Student: The target is a response regulatory domain-containing protein from Phenylobacterium.

Target sequence: MRIMVVEDDALIALDIVGLLEDMGHEVIAEAADAPMALNFAERLTPDLALVDVRLAHDSDGGTLARKLYDRFGVRSLFLSGSITEDFRRTMVEINPIGFIDKPLTRRSLSTALASIE

Starting minibinder: MVPGIVALLQRLRGRIEASDDLDEQKDLFEFAFSSYLAFGFNNPHVDFIPPFIAQRDLRHAYRRKLAAN

Predicted complex (target, then binder):
């Protein structure tokens, strides 16, 4: 799959992108905040976005994910240190791929991505 | 400016490739990522594809150094 990764921590991004590439997916964009991600989405056609719920520069992963869905039809797989029921409920309307707790593992990532086939 | 960030990331990749110091390699990678992030924040309407390619190539170089250790 052609995946955009939205993560503002260098080492977390390294791990995420490494796992995706090792699994045979293509990472076509890396963004560290919402404006970068939207800029990429205007130019590219990712199959999905892997979105950290908390982002730099006052960016909010949920708000980004809604914009990606509403504007480009791009669905999001959420990554967070702690995913709340309120967040899950709020995001239902944008047809999320799923929610993964940090730390990301190959198994959790593979399980979440299998749900869209 | 897009040519400037690409040149910086290419130079930092070369420094990672030349380094045998794991702490230096990590510091260079983190600096490169921070520079890429700051560029994106300050330039929200530019074409990020060339900077992304440079960052990706740098990330691959760092991963190769980690695998060698």
């Amino acid at each position: 799959m052609r995946i955009m990764v939205v993560e503002d921590d260098a080492l977390i991004a390294l791990d995420i992108v490494g796992l995706l590439e090792d699994m045979g997916h293509e990472v076509i964009a890396e963004a560290a905040d919402a404006p970068m991600a939207l800029n990429f989405a205007e130019r590219l056609t990712p199959d999905l976005a892997l979105v950290d719920v908390r982002l730099a520069h006052d960016s909010d992963g949920g708000t980004l994910a809604r914009k990606l869905y509403d504007r480009f039809g791009v669905r999001s797989l959420f990554l967070s240190g702690s995913i709340t029921e309120d967040f899950r409920r709020t995001m239902v309307e944008i047809n999320p791929i799923g929610f993964i707790d940090k730390p990301l593992t190959r198994r959790s990532l593979s399980t979440a991505l299998a749900s869209i086939e | 400016m897009v040519p400037g960030i690409v040149a910086l990331l290419q130079r930092l990749r070369g420094r990672i490739e030349a380094s045998d110091d794991l702490d230096e390699q990590k510091d260079l990678f983190e600096f490169a990522f921070s520079s890429y992030l700051a560029f994106g924040f300050n330039n929200p309407h530019v074409d990020f594809i060339p900077p992304f390619i440079a960052q990706r190539d740098l990330r691959h170089a760092y991963r190769r150094k980690l695998a060698a250790n």

Tutor: All structures and binding outcomes here are predictions, with no measurements behind them.

Student: What do the binder substitutions R15E, Y36F and F52R do?

Tutor: Predicted binding is sharply reduced, with no reliable pose. Y36F removes the hydroxyl that can hydrogen-bond to the target's E30 backbone, and F52R puts a charge where a ring met target I28, A29 and F40. Either could matter, whereas binder R15 had no stable contact.

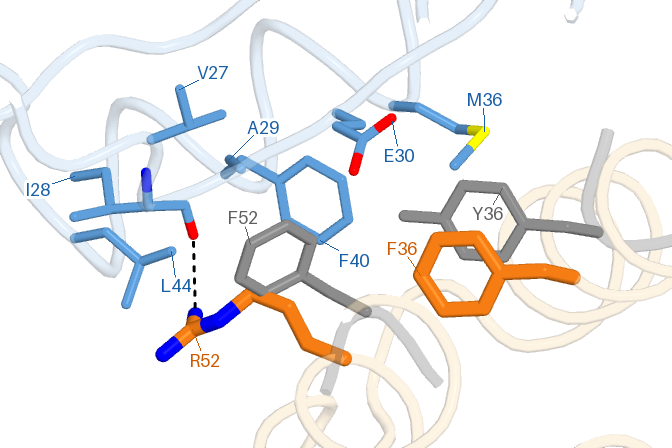
F52R and Y36F near target I28, E30 and F40, with old side chains gray, new ones orange and target residues blue. Throughout, dashed lines are the polar contacts of just the one model drawn; the text counts only contacts that most of the models share.

Student: And K26I, F29I and L37T?

Tutor: They are predicted to destabilize the complex severely, leaving its geometry uncertain. Binder K26 only grazed the target, but F29 covered target A10, L11 and L14, and L37 met target D8, A32 and H57. Smaller, beta-branched replacements may fill those spaces poorly.

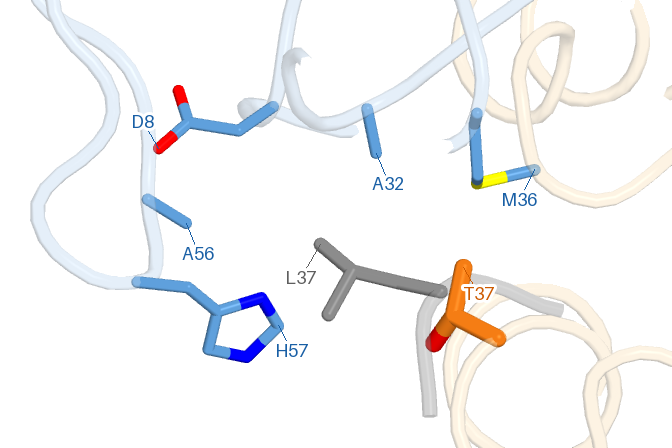
L37T overlaid on the earlier pose, near target D8, A32 and H57.

Student: What about F29L with F52V?

Tutor: Predicted binding is greatly reduced, and no dependable pose emerges. Both positions stay hydrophobic, so ring size or shape probably matters at one or both.

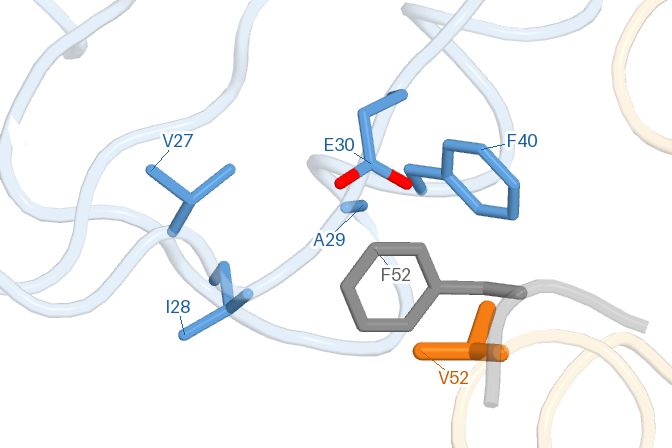
F52V beside target I28, A29 and F40.

Student: How do F33M, F48M and R59H fare?

Tutor: This step is predicted to destabilize the complex strongly, with no clear placement. Binder F33 lay against target D8 to A10, F48 against target M36 and F40, and R59 formed salt bridges with target E21 and E30. Shorter, mostly neutral histidine is unlikely to replace those bridges, though any of the substitutions could contribute.

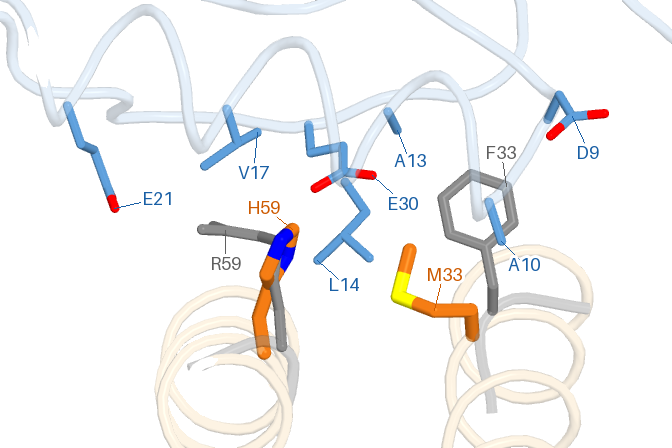
R59H and F33M near target A10, E21 and E30.

Student: What happens with E30I and Y36L?

Tutor: Predicted binding is essentially unchanged, so the start remains the baseline. Binder I30 settles against target L11, while L36 keeps touching target M36 but loses the backbone hydrogen bond. A gain and a loss may cancel.

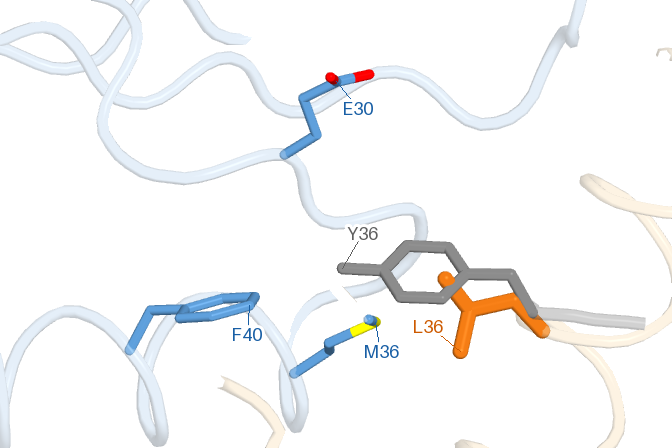
Y36L beside target E30, M36 and F40.

Student: And F41V, Q55R and R63Q?

Tutor: Predicted binding is reduced. Binder R55 gains a salt bridge to target E30, but Q63 gives up the one to target D22, and V41 falls short of target H57. The losses seem to outweigh the gain.

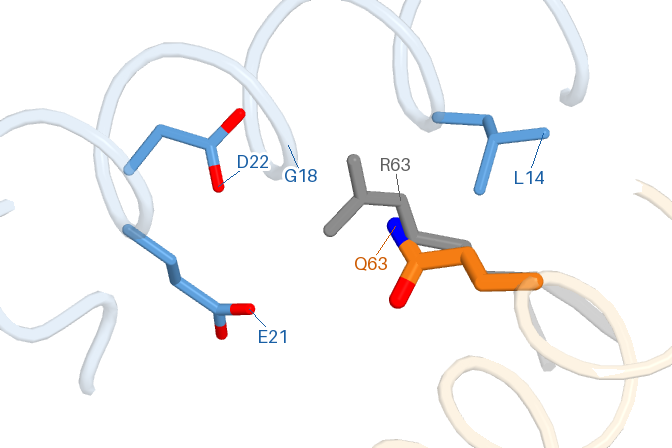
R63Q near target L14, G18 and D22.

Student: What if E30I is paired with L37M?

Tutor: Predicted binding is improved, and this becomes the baseline. On the binder's second helix, I30 again meets target L11. M37 trades target D8 and H57 for E30, A31 and M36, keeping A32. Flexible methionine may fit that strand better, although neither substitution appears alone.

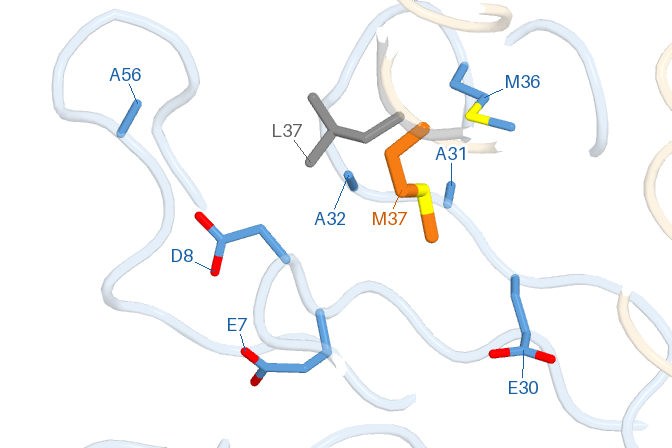
L37M among target E30, A31, A32 and M36.

Student: How about K26W, I30F and H45W?

Tutor: They are predicted to destabilize the complex greatly, and no trustworthy pose remains. Binder K26 and I30 both rested on target L11, where large rings might crowd each other. The binder's loop residue H45 only brushed the target.

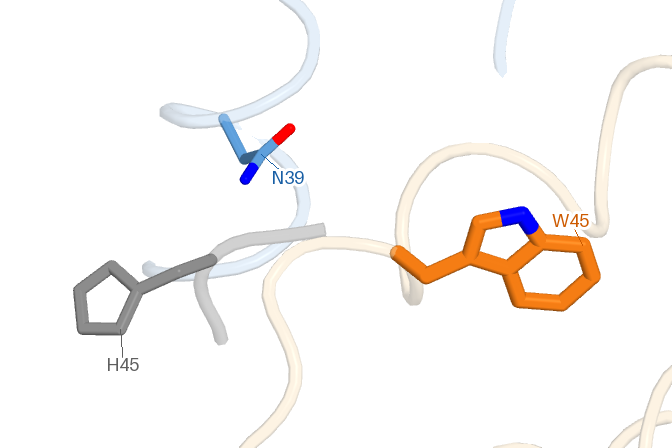
H45W overlaid on the earlier pose, near target N39.

Student: What do R59N and H60L do?

Tutor: Predicted binding is sharply reduced. On the binder's third helix, N59 hydrogen-bonds to target E30 but cannot form arginine's salt bridges, and L60 loses the hydrogen bond to target E21. Binder R63 now pairs with E21, apparently without compensating.

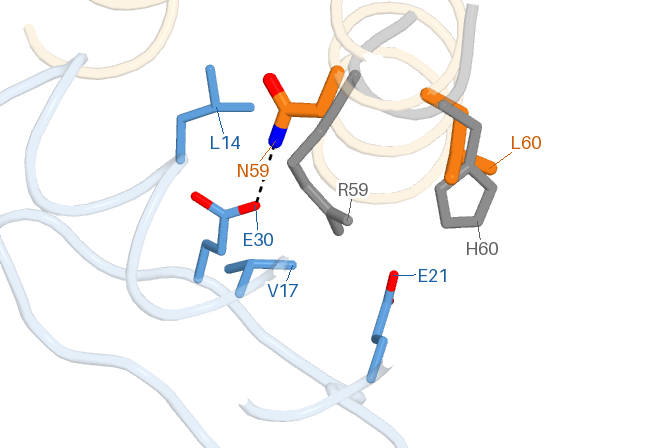
R59N and H60L near target L14, E21 and E30.

Student: And D47Y with F48L?

Tutor: The pair is predicted to stabilize the complex and joins the baseline. Binder Y47 lies against target R43, as aspartate did, and L48 keeps target M36, N39 and F40. Binder I49 now reaches F40 too. Perhaps leucine makes room for it, or tyrosine offers the arginine a broader face.

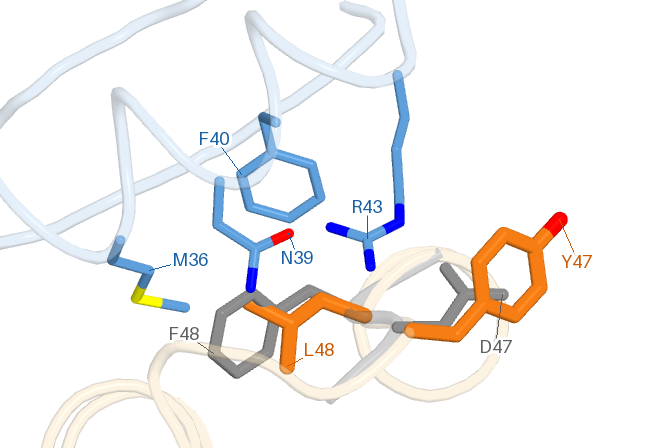
F48L and D47Y beside target M36, F40 and R43.

Student: What comes of F33K and I49H?

Tutor: Predicted binding is greatly reduced. Binder K33 forms a salt bridge with target E30 but abandons D8, D9 and A13, while H49 loses isoleucine's hold on target F40 and L44. The charge pair seems a poor exchange for that packing.

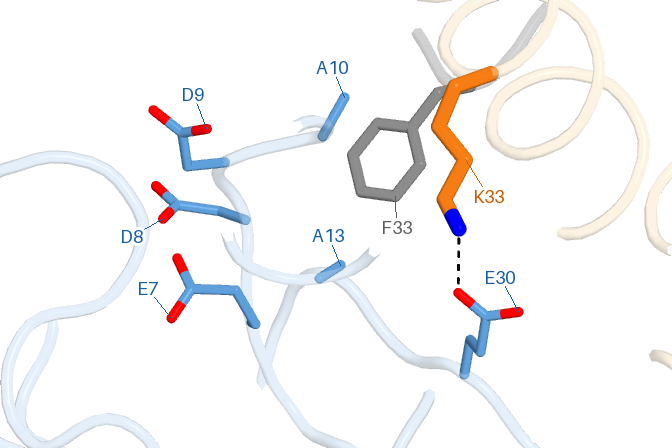
F33K near target D8, A10 and E30.

Student: And F33Y with R63Y?

Tutor: These are predicted to destabilize the complex. Both tyrosines hydrogen-bond to the target's backbone, Y33 at E7 and Y63 at L14 and G18. However, packing against target D8 and the salt bridge to D22 disappear, which may cost more.

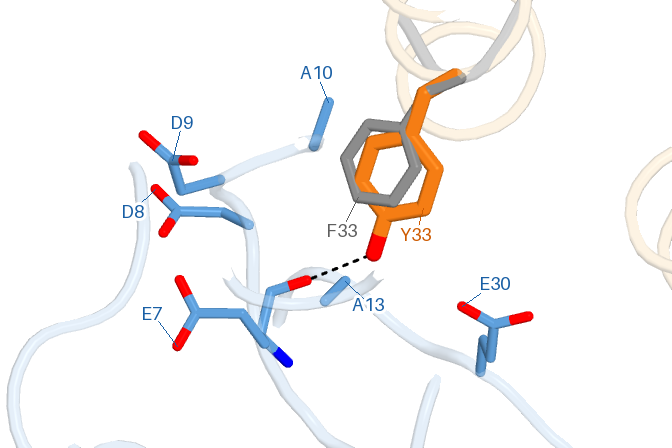
F33Y beside target E7, D8 and A10.

Student: What about S34N, F41K and F52Y?

Tutor: Predicted binding is improved, and all three enter the baseline. Binder Y52 retains the ring's contacts and adds a hydrogen bond to the target's V27 backbone. Where F41 only skimmed target D33, K41 reaches target A32 and hydrogen-bonds to H57. Both plausibly help, while binder position 34 makes no lasting contact either way.

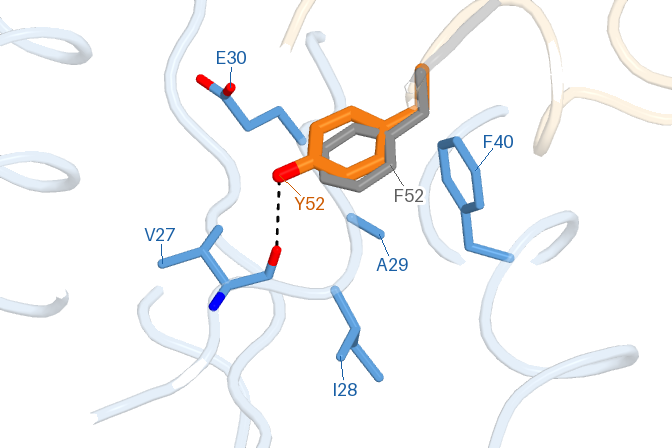
F52Y beside target V27, I28 and F40.

Student: How do I30N, F33H and P44L compare?

Tutor: Predicted binding is reduced. Binder N30 largely lets go of target A10 and L11, and H33 loses target A13 while hydrogen-bonding to the D8 backbone. Binder L44 preserves proline's contacts. Lost nonpolar packing is the likely cause, despite a new salt bridge from binder K41 to target D8.

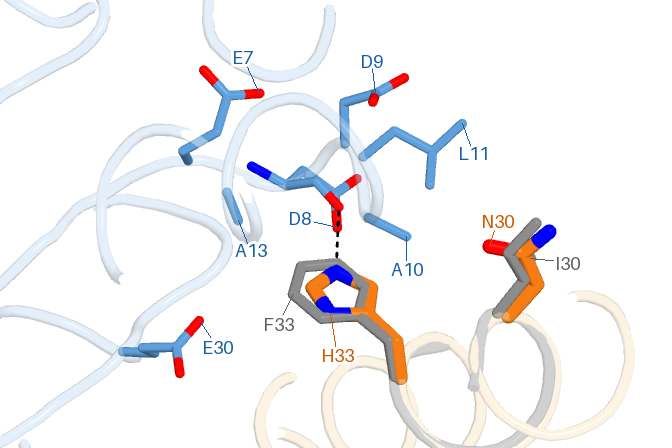
F33H and I30N near target D8, A10, L11 and A13.

Student: And H45R with I49T?

Tutor: This step leaves predicted binding about the same, and the baseline stands. Binder R45 gains a backbone hydrogen bond with target R43, while the smaller T49 scarcely reaches target F40 and L44. The effects may offset each other.

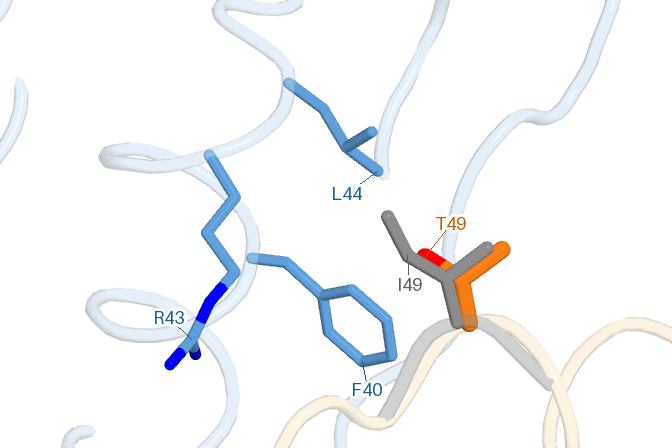
I49T near target F40, R43 and L44.

Student: What do F33I and G40K do?

Tutor: They are predicted to destabilize the complex severely, with no credible pose. F33I removes the ring lying over target D8 to A10, and G40K adds a long, charged side chain near target M36, where room may be limited.

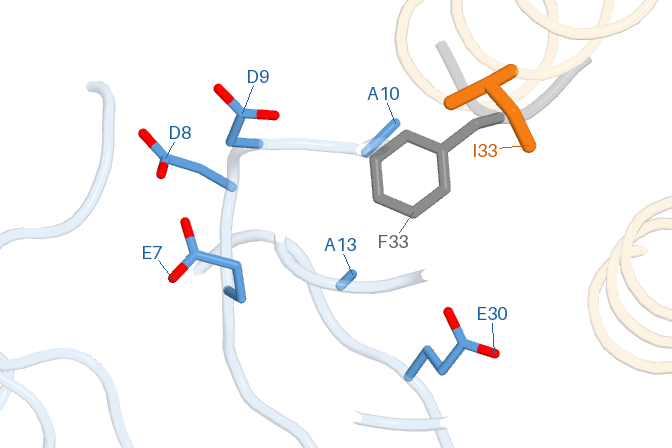
F33I near target D8, D9, A10 and A13.

Student: How about F29Y and M37L?

Tutor: Here predicted binding is reduced. Binder Y29 keeps target A10 and L14, but L37 leaves target E30 and A31 for D8. That fits a preference for methionine, although a hydroxyl on a nonpolar patch could also carry a cost.

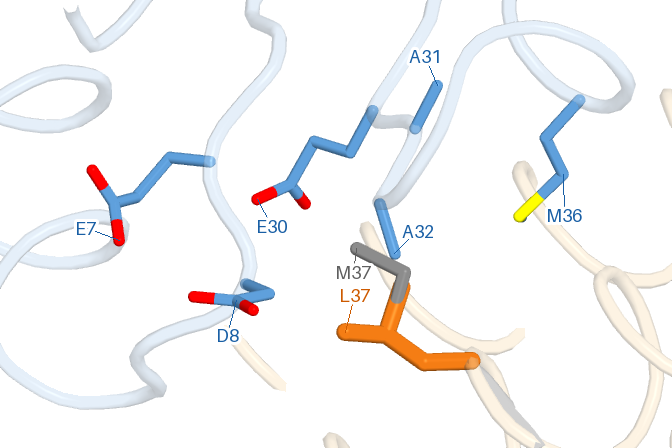
M37L among target D8, E30, A31 and A32.

Student: And M37W with Q55N?

Tutor: Predicted binding is strongly reduced. Of methionine's target partners, W37 keeps only A32, and binder I30 and K41 also lose some packing. Binder position 55 hardly meets the target either way, so tryptophan's bulk is the likelier cause.

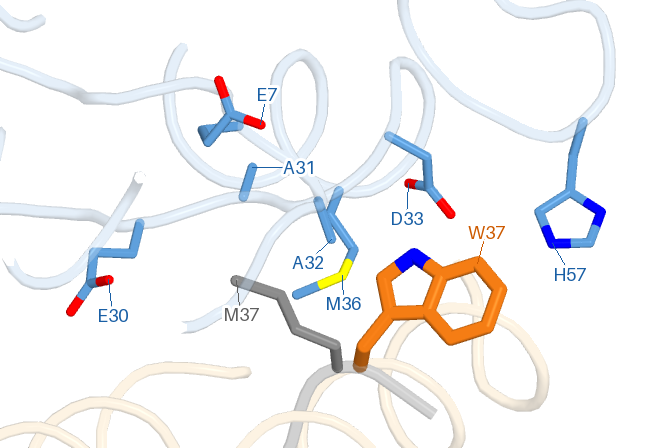
M37W near target E30, A32 and M36.

Student: Which design is best overall?

Tutor: The baseline carrying E30I, S34N, L37M, F41K, D47Y, F48L and F52Y. Its predicted binding is greatly improved over the start, and its interface is modelled with confidence.

Final sequence: MVPGIVALLQRLRGRIEASDDLDEQKDLFIFAFNSYMAFGKNNPHVYLIPPYIAQRDLRHAYRRKLAAN

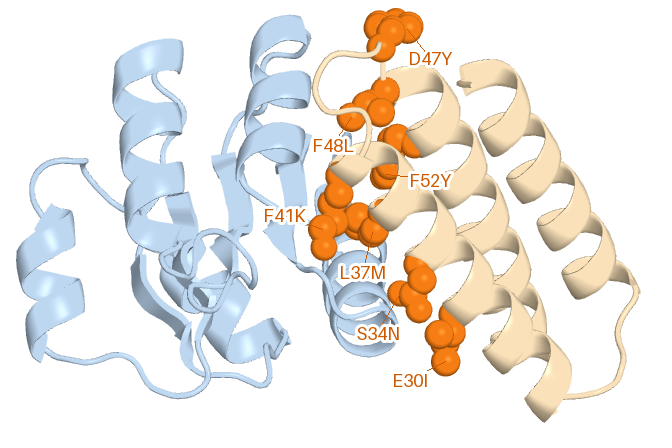
The final complex, with the target pale blue, the binder pale orange and side chains that differ from the start as orange spheres.

Student: What does this target want from a binder?

Tutor: On the binder's second helix, the predictions favor phenylalanines at 29 and 33 and isoleucine at 30, covering the target's surface around A10, plus flexible methionine at 37 against target E30 to A32. Lysine at 41 suits target H57.

Further along the binder, they favor tyrosine at 47 against target R43, leucine at 48 against target F40, and a ring at 52, with tyrosine also reaching the target's backbone. Binder R59, H60 and R63 supply positive charges and hydrogen bonds for the target's acidic E21, D22 and E30.

Because substitutions come in groups, these individual preferences are inferences. The predictions disfavor variants that replace F33, remove the rings at 29 or 52, crowd 30 or 37 with large aromatics, or neutralize those arginines, even when new polar contacts appear in exchange.